Biochemist: The target is 7,8-dihydroneopterin aldolase from Actinomycetota: MAVTQPSNSDCIQLRGLRVVCVVGVLPEERERAQPLELDIDIYSDLSAAGDSDDLQDTVDYGSVAQTIEEICLEAKVQLLERLAQLVAERLLELDGVSTVEVTVKKIRPPVPSDLNFSAVRVTRHRQRT

The starting antibody Fv, with each chain numbered sequentially, is: VH: QVHLVQSGAEVKKPGASVKVSCKASGYDFDDYAVHWVRQAPGQRLEWMGWIMPGYNHTRYSQKFQDRVTITRDTSASTAYMELSSLRSEDTAVYYCALEDIYSTSYSFEIWGQGTMVTVSS VL: DIVMTQSPDSLAVSLGERATINCKSSQNLLFSGYQKNLLAWYQQKPGQPPKLLFYWASTRASGVPDRFSGSGSGTDFTLTISSLQAEDVAVYYCHQNLKLPSTFGGGTKVEIK

Computed backbone of the complex, before any changes:
């Protein structure tokens, strides 16, 4: 199945967004919040903002970060896949956004192995309607 | 590394409130949950509550739920514990302690020096 | 709440002899995800805050002398001082932070006989 590619490679990046929230399936994970780290790529044509120097012509990444934090706090999901999808879907509602790539990292993965993190990465595209 | 300095000793009358501060230095305060633990003279350590970084998630021991408020000011790297409606049995040393939220130890690795709060008429 | 019960309440031991402190929890402290018992030991000397000795029941914190050892699993845990030194006079606490509220044992006062 062919995946629709963004029309250009311009993107706004958020890297290392730290959020503390409830996520996971284990009883211990349901008991209390844990640290997550998110990386976000928001694909949008940035040429207008580059020309105008006007905040109204771009995506406000401060507002994006706050929106992501609110989703993480409220969702209390079991799976990182679900959280990544909820974040991507919300960000695709922003004007001018064509594609969103969301990585959600569990910094304290609940496994005996010595891992730095476990993560999911999803890519979601705006649907044409 | 991280050093915790608590505010000085307090003497209060019954019915008053006390607010104890716990200032962190030498490290990223947002890497830690701040726990508050008290110890009455000759008694065991008693957990009062904690605050996580970020959206200031708090949990309180049921014993203190109606009287304790734990807050944090990230710009000052400082946590606060306020205990209201003080009674003589609240006379204790109050500690702040840090749990590294990125560690799997679930232990309190760093402790403040303690703040003596004396409640007497 | 998870109740932590220590025994004995106090212990007098001659210098160079073994001291043994027991801790029982009312619930299993094994965190299945990490396969670790979330039990910590603290040492508290007069006028000082507690100092972490062990986490995960048996893992030594930095700077803790080799004469200290922690053992046990599930609900039964032990702190051992193989050869008591003068500076080991303190109150020792076990602690669980698996489930909130976080709870401590009643303490064991170790003295020189």
């Amino acid at each position: 199945m062919a995946v629709t590619q963004p029309s250009n490679s311009d993107c706004i990046q958020l890297r290392g967004l730290r959020v503390v929230c409830v996520v996971g399936v284990l009883p211990e994970e349901r008991e209390r919040a844990q640290p997550l780290e998110l990386d976000i790529d928001i694909y949008s044509d940035l040429s207008a903002a580059g020309d105008s120097d006007d905040l109204q012509d771009t995506v406000d990444y401060g507002s994006v970060a706050q929106t992501i934090e609110e989703i993480c706090l409220e969702a209390k999901v079991q799976l990182l896949e679900r959280l990544a999808q909820l974040v991507a879907e919300r960000l695709l509602e922003l004007d001018g956004v064509s594609t969103v790539e969301v990585t959600v990292k569990k910094i304290r993965p609940p496994v005996p192995s010595d891992l730095n993190f476990s993560a999911v990465r999803v890519t979601r595209h705006r649907q044409r309607t | 590394q991280v050093h915790l300095v608590q505010s000085g000793a307090e003497v209060k009358k019954p019915g008053a409130s006390v607010k104890v501060s716990c200032k962190a230095s030498g490290y990223d305060f947002d890497d830690y949950a701040v726990h508050w633990v008290r110890q009455a003279p000759g008694q065991r350590l008693e957990w009062m509550g904690w605050i996580m970084p970020g959206y200031n998630h708090t949990r309180y021991s049921q014993k203190f739920q109606d009287r304790v408020t734990i807050t944090r000011d990230t710009s000052a790297s400082t946590a606060y514990m306020e205990l209201s409606s003080l009674r003589s049995e609240d006379t204790a040393v109050y500690y702040c302690a840090l749990e590294d939220i990125y560690s799997t130890s679930y232990s309190f690795e760093i402790w403040g020096q303690g703040t003596m709060v004396t409640v007497s008429s | 709440d998870i109740v932590m019960t220590q025994s004995p309440d106090s212990l007098a031991v001659s210098l160079g002899e073994r001291a043994t402190i027991n801790c029982k929890s009312s619930q299993n402290l094994l965190f299945s995800g990490y396969q670790k018992n979330l039990l910590a030991w603290y040492q508290q000397k007069p006028g000082q805050p507690p100092k972490l000795l062990f986490y995960w029941a048996s893992t030594r914190a930095s700077g803790v002398p080799d004469r200290f050892s922690g053992s046990g699993s599930g609900t039964d845990f032990t702190l051992t001082i193989s050869s008591l030194q003068a500076e080991d006079v303190a109150v020792y606490y076990c602690h669980q932070n698996l489930k909130l509220p976080s709870t401590f044992g009643g303490g064991t006062k170790v003295e020189i006989k």

Structural biologist: All the structures and binding outcomes we discuss are computed predictions, not measurements.

Biochemist: What does the first step, VH M52Y with VH T104D, do?

Structural biologist: Predicted affinity is about the same. VH Y52 rests against target V20, as the methionine does. VH D104 packs against target R108, which the threonine only grazes, but bringing an acid near that positive charge yields no net gain in this pair. The starting design remains the running best.

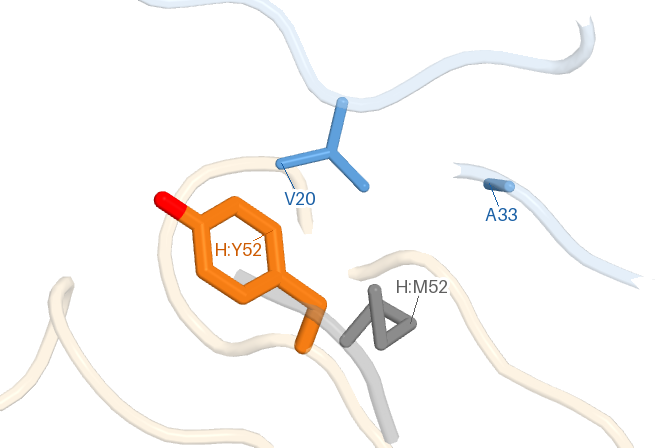
VH M52Y beside target V20 and A33, with the old side chain gray, the new one orange and target residues blue. In every panel, a dashed line is a polar contact in that particular model; the description keeps to bonds found in a majority of the models.

Biochemist: What about VH S103L, in CDR-H3?

Structural biologist: It is predicted to be harmless but no help, and is not kept. This position hydrogen bonds to target R108 through its backbone, which serine and leucine both supply.

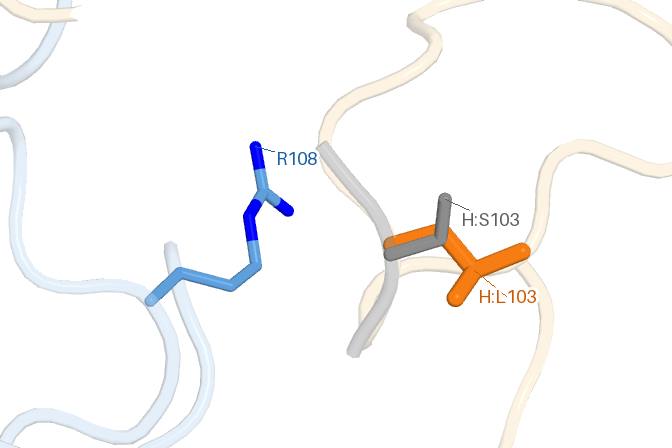
VH S103L with target R108.

Biochemist: And VH Y106F together with VL N97D?

Structural biologist: The modelled interface holds level, so neither is carried forward. VH F106 still lies against target R32 and R108, suggesting that the ring matters more than the hydroxyl. In CDR-L3, VL D97 keeps the backbone hydrogen bond to target R32 and replaces the side-chain one with a salt bridge.

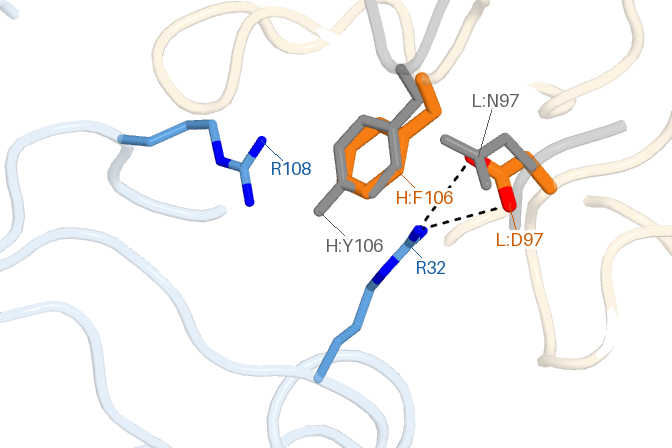
VH Y106F and VL N97D with target R32 and R108.

Biochemist: How does VL G33Y fare?

Structural biologist: It is predicted to weaken binding severely, and is dropped. This CDR-L1 glycine just brushes target L26, P110, V111 and P112. With tyrosine, the antibody cannot be placed reliably on the target. My inference is that the loop passes too close to leave room for a ring.

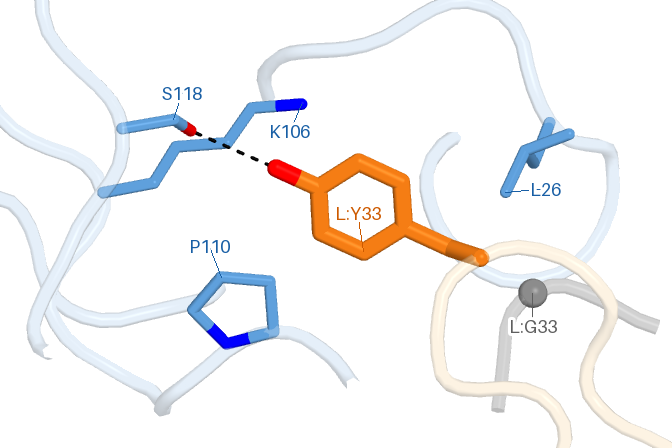
VL G33Y with target L26, K106, P110 and S118.

Biochemist: What happens with VH Y55N?

Structural biologist: Predicted affinity is much higher, making this the running best. The CDR-H2 tyrosine lies against target E69 and L73 and hydrogen bonds to E69. Asparagine instead nestles against target V19 and V20 and hydrogen bonds to the V20 backbone. A short amide plausibly suits the exposed backbone of that strand.

Nearby, VH H57 gains packing with target V20 and A33, and VH M52 with target P35. There are losses too: VH Y102 leaves target P35, and hydrogen bonds disappear from VH R59 to target E31 and from the VL N97 side chain to target R32.

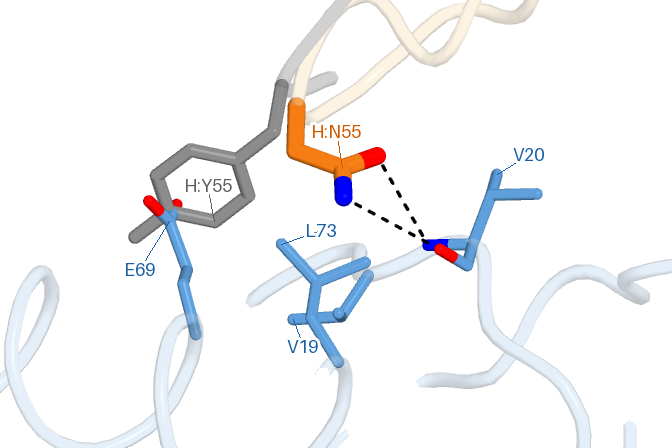
VH Y55N with target V19, V20, E69 and L73, the old binder overlaid on the new pose.

Biochemist: On that background, what does VH P53A do?

Structural biologist: The modelled interface deteriorates, so proline stays. Neither side chain has much contact with the target, but VH M52 loses target P35, VH N55 loses target V19, and VH D30 loses its backbone hydrogen bond to target R18. New contacts from VH R59 and Y102 apparently do not compensate. Proline's rigidity may hold CDR-H2 in shape.

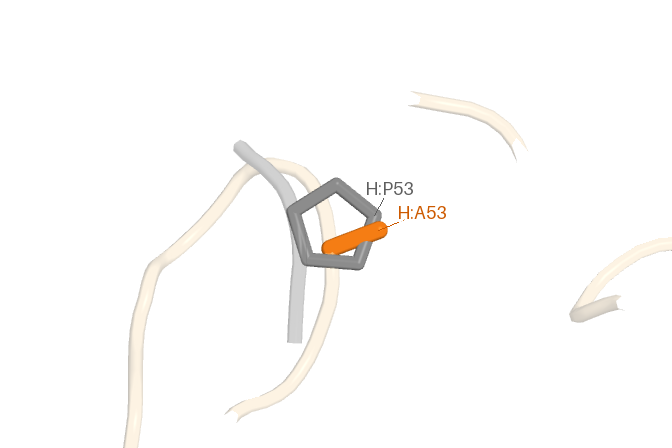
VH P53A, with the old binder overlaid on the new pose and no target residue near enough to draw.

Biochemist: What about the charge reversal VL K99D?

Structural biologist: Predicted affinity hardly moves, and lysine stays. Its salt bridge from CDR-L3 to target E31 gives way to a glancing contact, so that ion pair seems to contribute little.

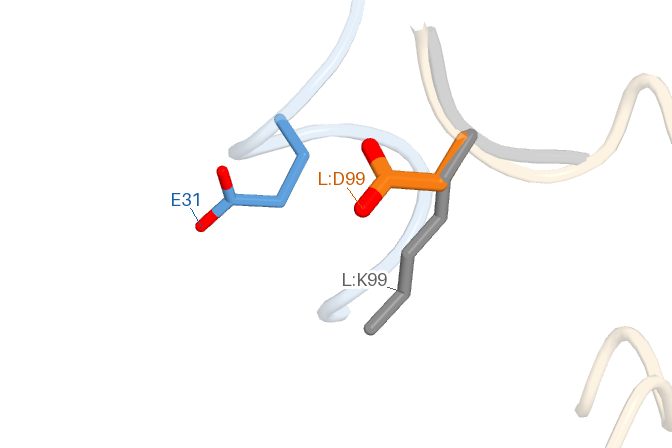
VL K99D with target E31.

Biochemist: And VH P53Q combined with VL N97D?

Structural biologist: The pair is predicted to be neutral and is not adopted. VL D97 again forms a salt bridge with target R32, and VL L100 gains packing there. VH Q53, like proline, only skims target R18 and V20. So proline is not indispensable, although the two mutations could be offsetting each other.

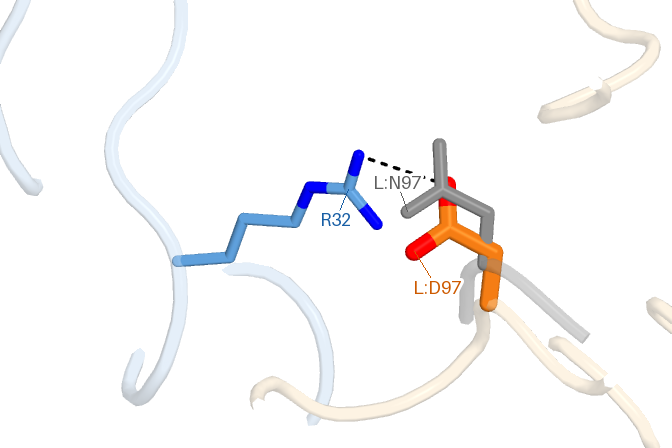
VL N97D with target R32.

Biochemist: What does VH D100W change?

Structural biologist: Very little in predicted affinity, so aspartate stays. Both residues hydrogen bond to target R108 through the CDR-H3 backbone, which probably explains why such different side chains are tolerated.

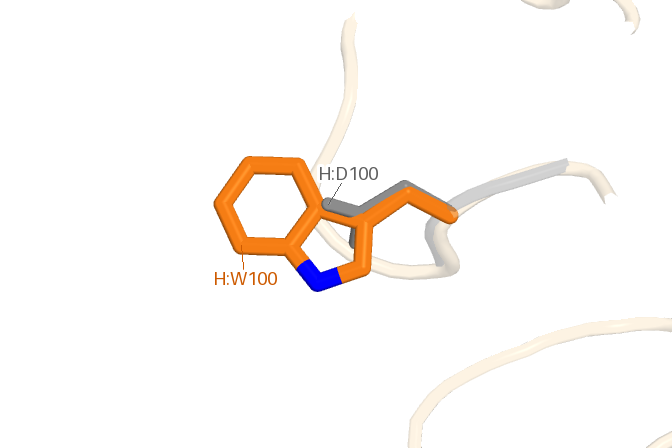
VH D100W, with no target residue near enough to draw.

Biochemist: And next door, VH I101Y?

Structural biologist: The modelled interface is about as good as before, and the running best stands. Tyrosine retains isoleucine's contacts with target P35, I107 and R108 and also reaches R18 and V20. Other contacts appear elsewhere, but VH M52 loses its packing with target P35, and VH N55 with target V20. The gains and losses may cancel.

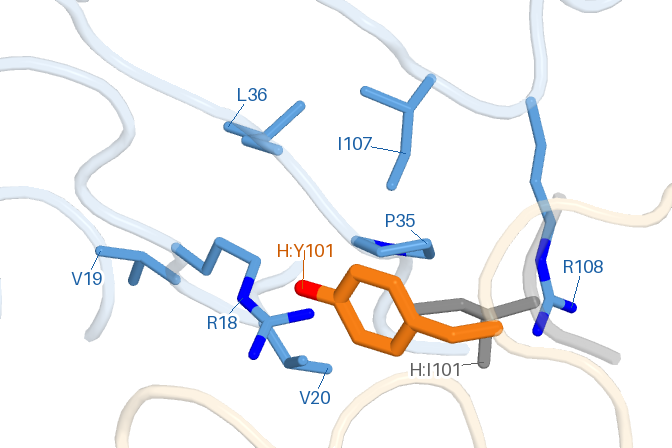
VH I101Y among target residues including R18, V20, P35, I107 and R108.

Biochemist: How does VH N55H compare?

Structural biologist: Predicted affinity is far lower, so asparagine is retained. Histidine abandons target V19 and V20, including the backbone hydrogen bond, for target E69 and L73, where the original tyrosine sits. VH M52 and H57 lose the packing that comes with asparagine, although VH R59 and Y102 gain contacts. Both rings seem to keep this loop from settling against the strand.

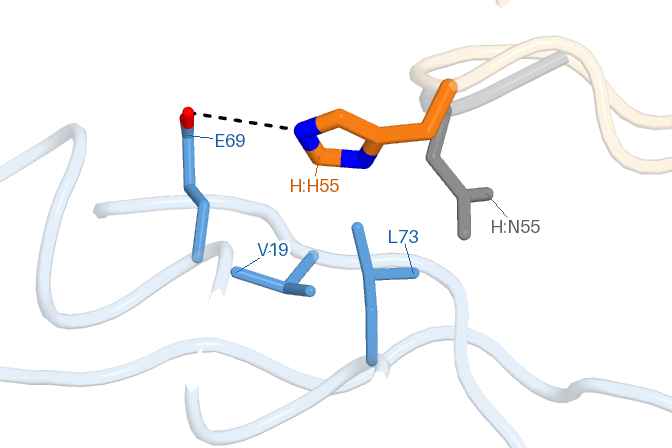
VH N55H with target V19, E69 and L73, the old binder overlaid on the new pose.

Biochemist: What comes of VL L30F?

Structural biologist: It is predicted to neither strengthen nor weaken binding, and is left behind. Either residue merely grazes target E28. Elsewhere CDR-L1 gains contacts with target L26, V111 and P112, while VL S32 loses its hydrogen bonding to target E28, apparently an even trade.

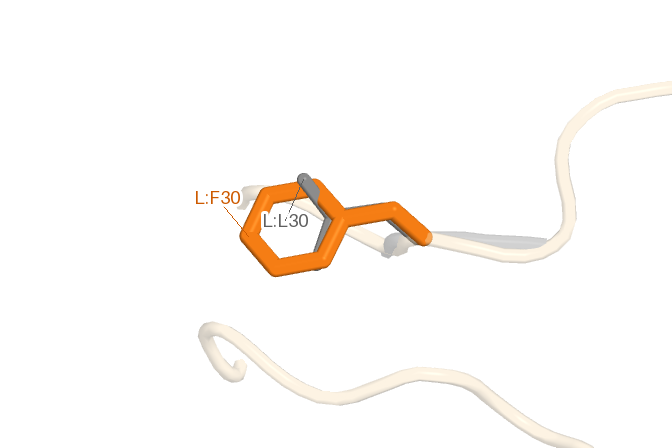
VL L30F, with no target residue close enough to show.

Biochemist: And VH D28S?

Structural biologist: Predicted affinity is essentially unchanged, as is the running best. This CDR-H1 aspartate forms a salt bridge with target R18 in the starting design, but by now neither it nor serine makes a consistent contact.

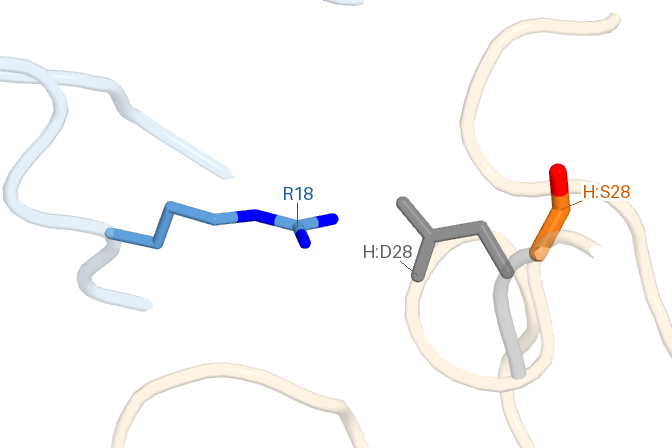
VH D28S with target R18.

Biochemist: What about VH S103I with VL Y34V?

Structural biologist: Together they are predicted to strengthen binding, and both join the running best. VH I103 keeps the backbone hydrogen bond to target R108. VL V34 gives up tyrosine's hydrogen bond to that arginine's backbone but still packs against target P110. VL Q35 gains contact with target P112, while VH I101 loses its backbone bond to target R108. A compact hydrophobic residue may suit this proline-rich loop, but neither mutation appears alone, so I cannot assign the credit.

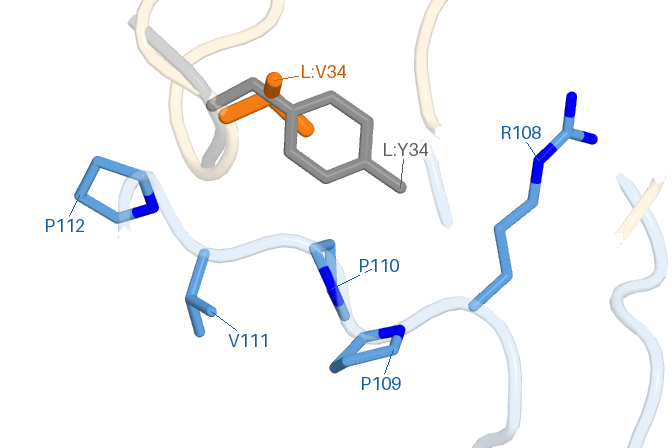
VL Y34V beside target R108, P109, P110, V111 and P112.

Biochemist: How does VL N97R do?

Structural biologist: It is predicted to be very harmful, and is discarded. VL N97 hydrogen bonds through its backbone to target R32, whereas the arginine variant has no trustworthy placement. Since aspartate is tolerated here in paired mutations, a long, positive side chain probably crowds or repels target R32.

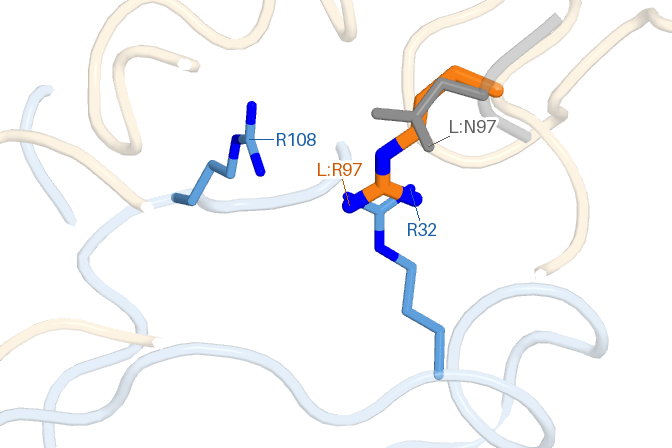
VL N97R with target R32 and R108, the variant overlaid on the earlier design's pose.

Biochemist: And VL F31H?

Structural biologist: The modelled interface improves, and the mutation is kept. Phenylalanine lies against target E28 and P110, while histidine retains only E28. Hydrogen bonds return from VH R59 to the backbone of target E31 and from VL N97 to target R32, though VL Q35 loses target P112. A smaller, polar ring may be a better neighbor for the glutamate.

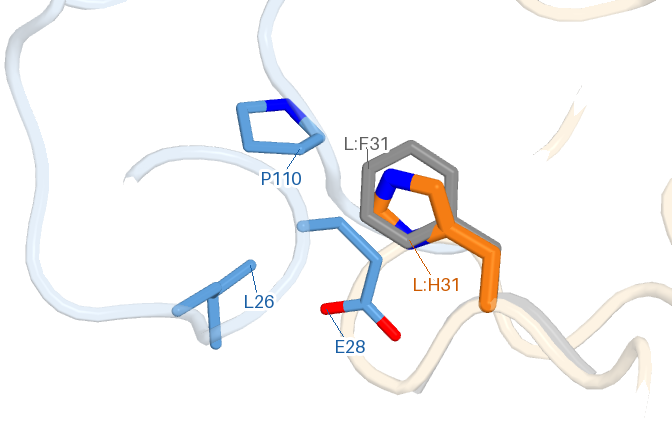
VL F31H with target L26, E28 and P110.

Biochemist: Which design is best overall?

Structural biologist: The one carrying VH Y55N, VH S103I, VL F31H and VL Y34V. Its interface is confidently modelled, and its predicted affinity is far higher than the starting design's.

Its sequence is: VH: QVHLVQSGAEVKKPGASVKVSCKASGYDFDDYAVHWVRQAPGQRLEWMGWIMPGNNHTRYSQKFQDRVTITRDTSASTAYMELSSLRSEDTAVYYCALEDIYITSYSFEIWGQGTMVTVSS VL: DIVMTQSPDSLAVSLGERATINCKSSQNLLHSGVQKNLLAWYQQKPGQPPKLLFYWASTRASGVPDRFSGSGSGTDFTLTISSLQAEDVAVYYCHQNLKLPSTFGGGTKVEIK

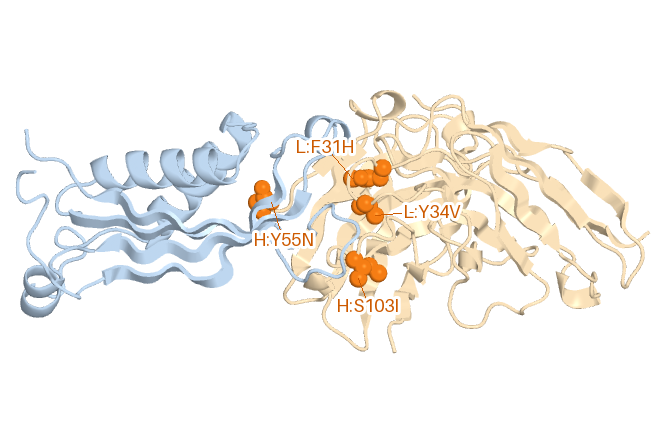
The whole final complex, with the target pale blue, the binder pale orange and side chains that differ from the start as orange spheres.

Biochemist: So what does this target want from a binder?

Structural biologist: Most clearly, the predictions favor a small amide at VH 55 that hydrogen bonds to the backbone of target V20, with VH M52 and H57 packing alongside. Target R32 and R108 are held by the acidic VH E99 and an aromatic ring at VH 106, supported by asparagine or aspartate at VL 97. VH 100 and 103 bond through their backbones and accept varied side chains. In CDR-L1, the predictions favor histidine at VL 31 beside target E28, glycine at VL 33, and valine at VL 34 against target P110, at least when paired with VH I103.

They argue against tyrosine or histidine at VH 55, alanine at VH 53, a bulky ring at VL 33 and arginine at VL 97. Extra packing or another salt bridge does not necessarily raise predicted affinity, and what seems to count is how the whole loop sits against the target.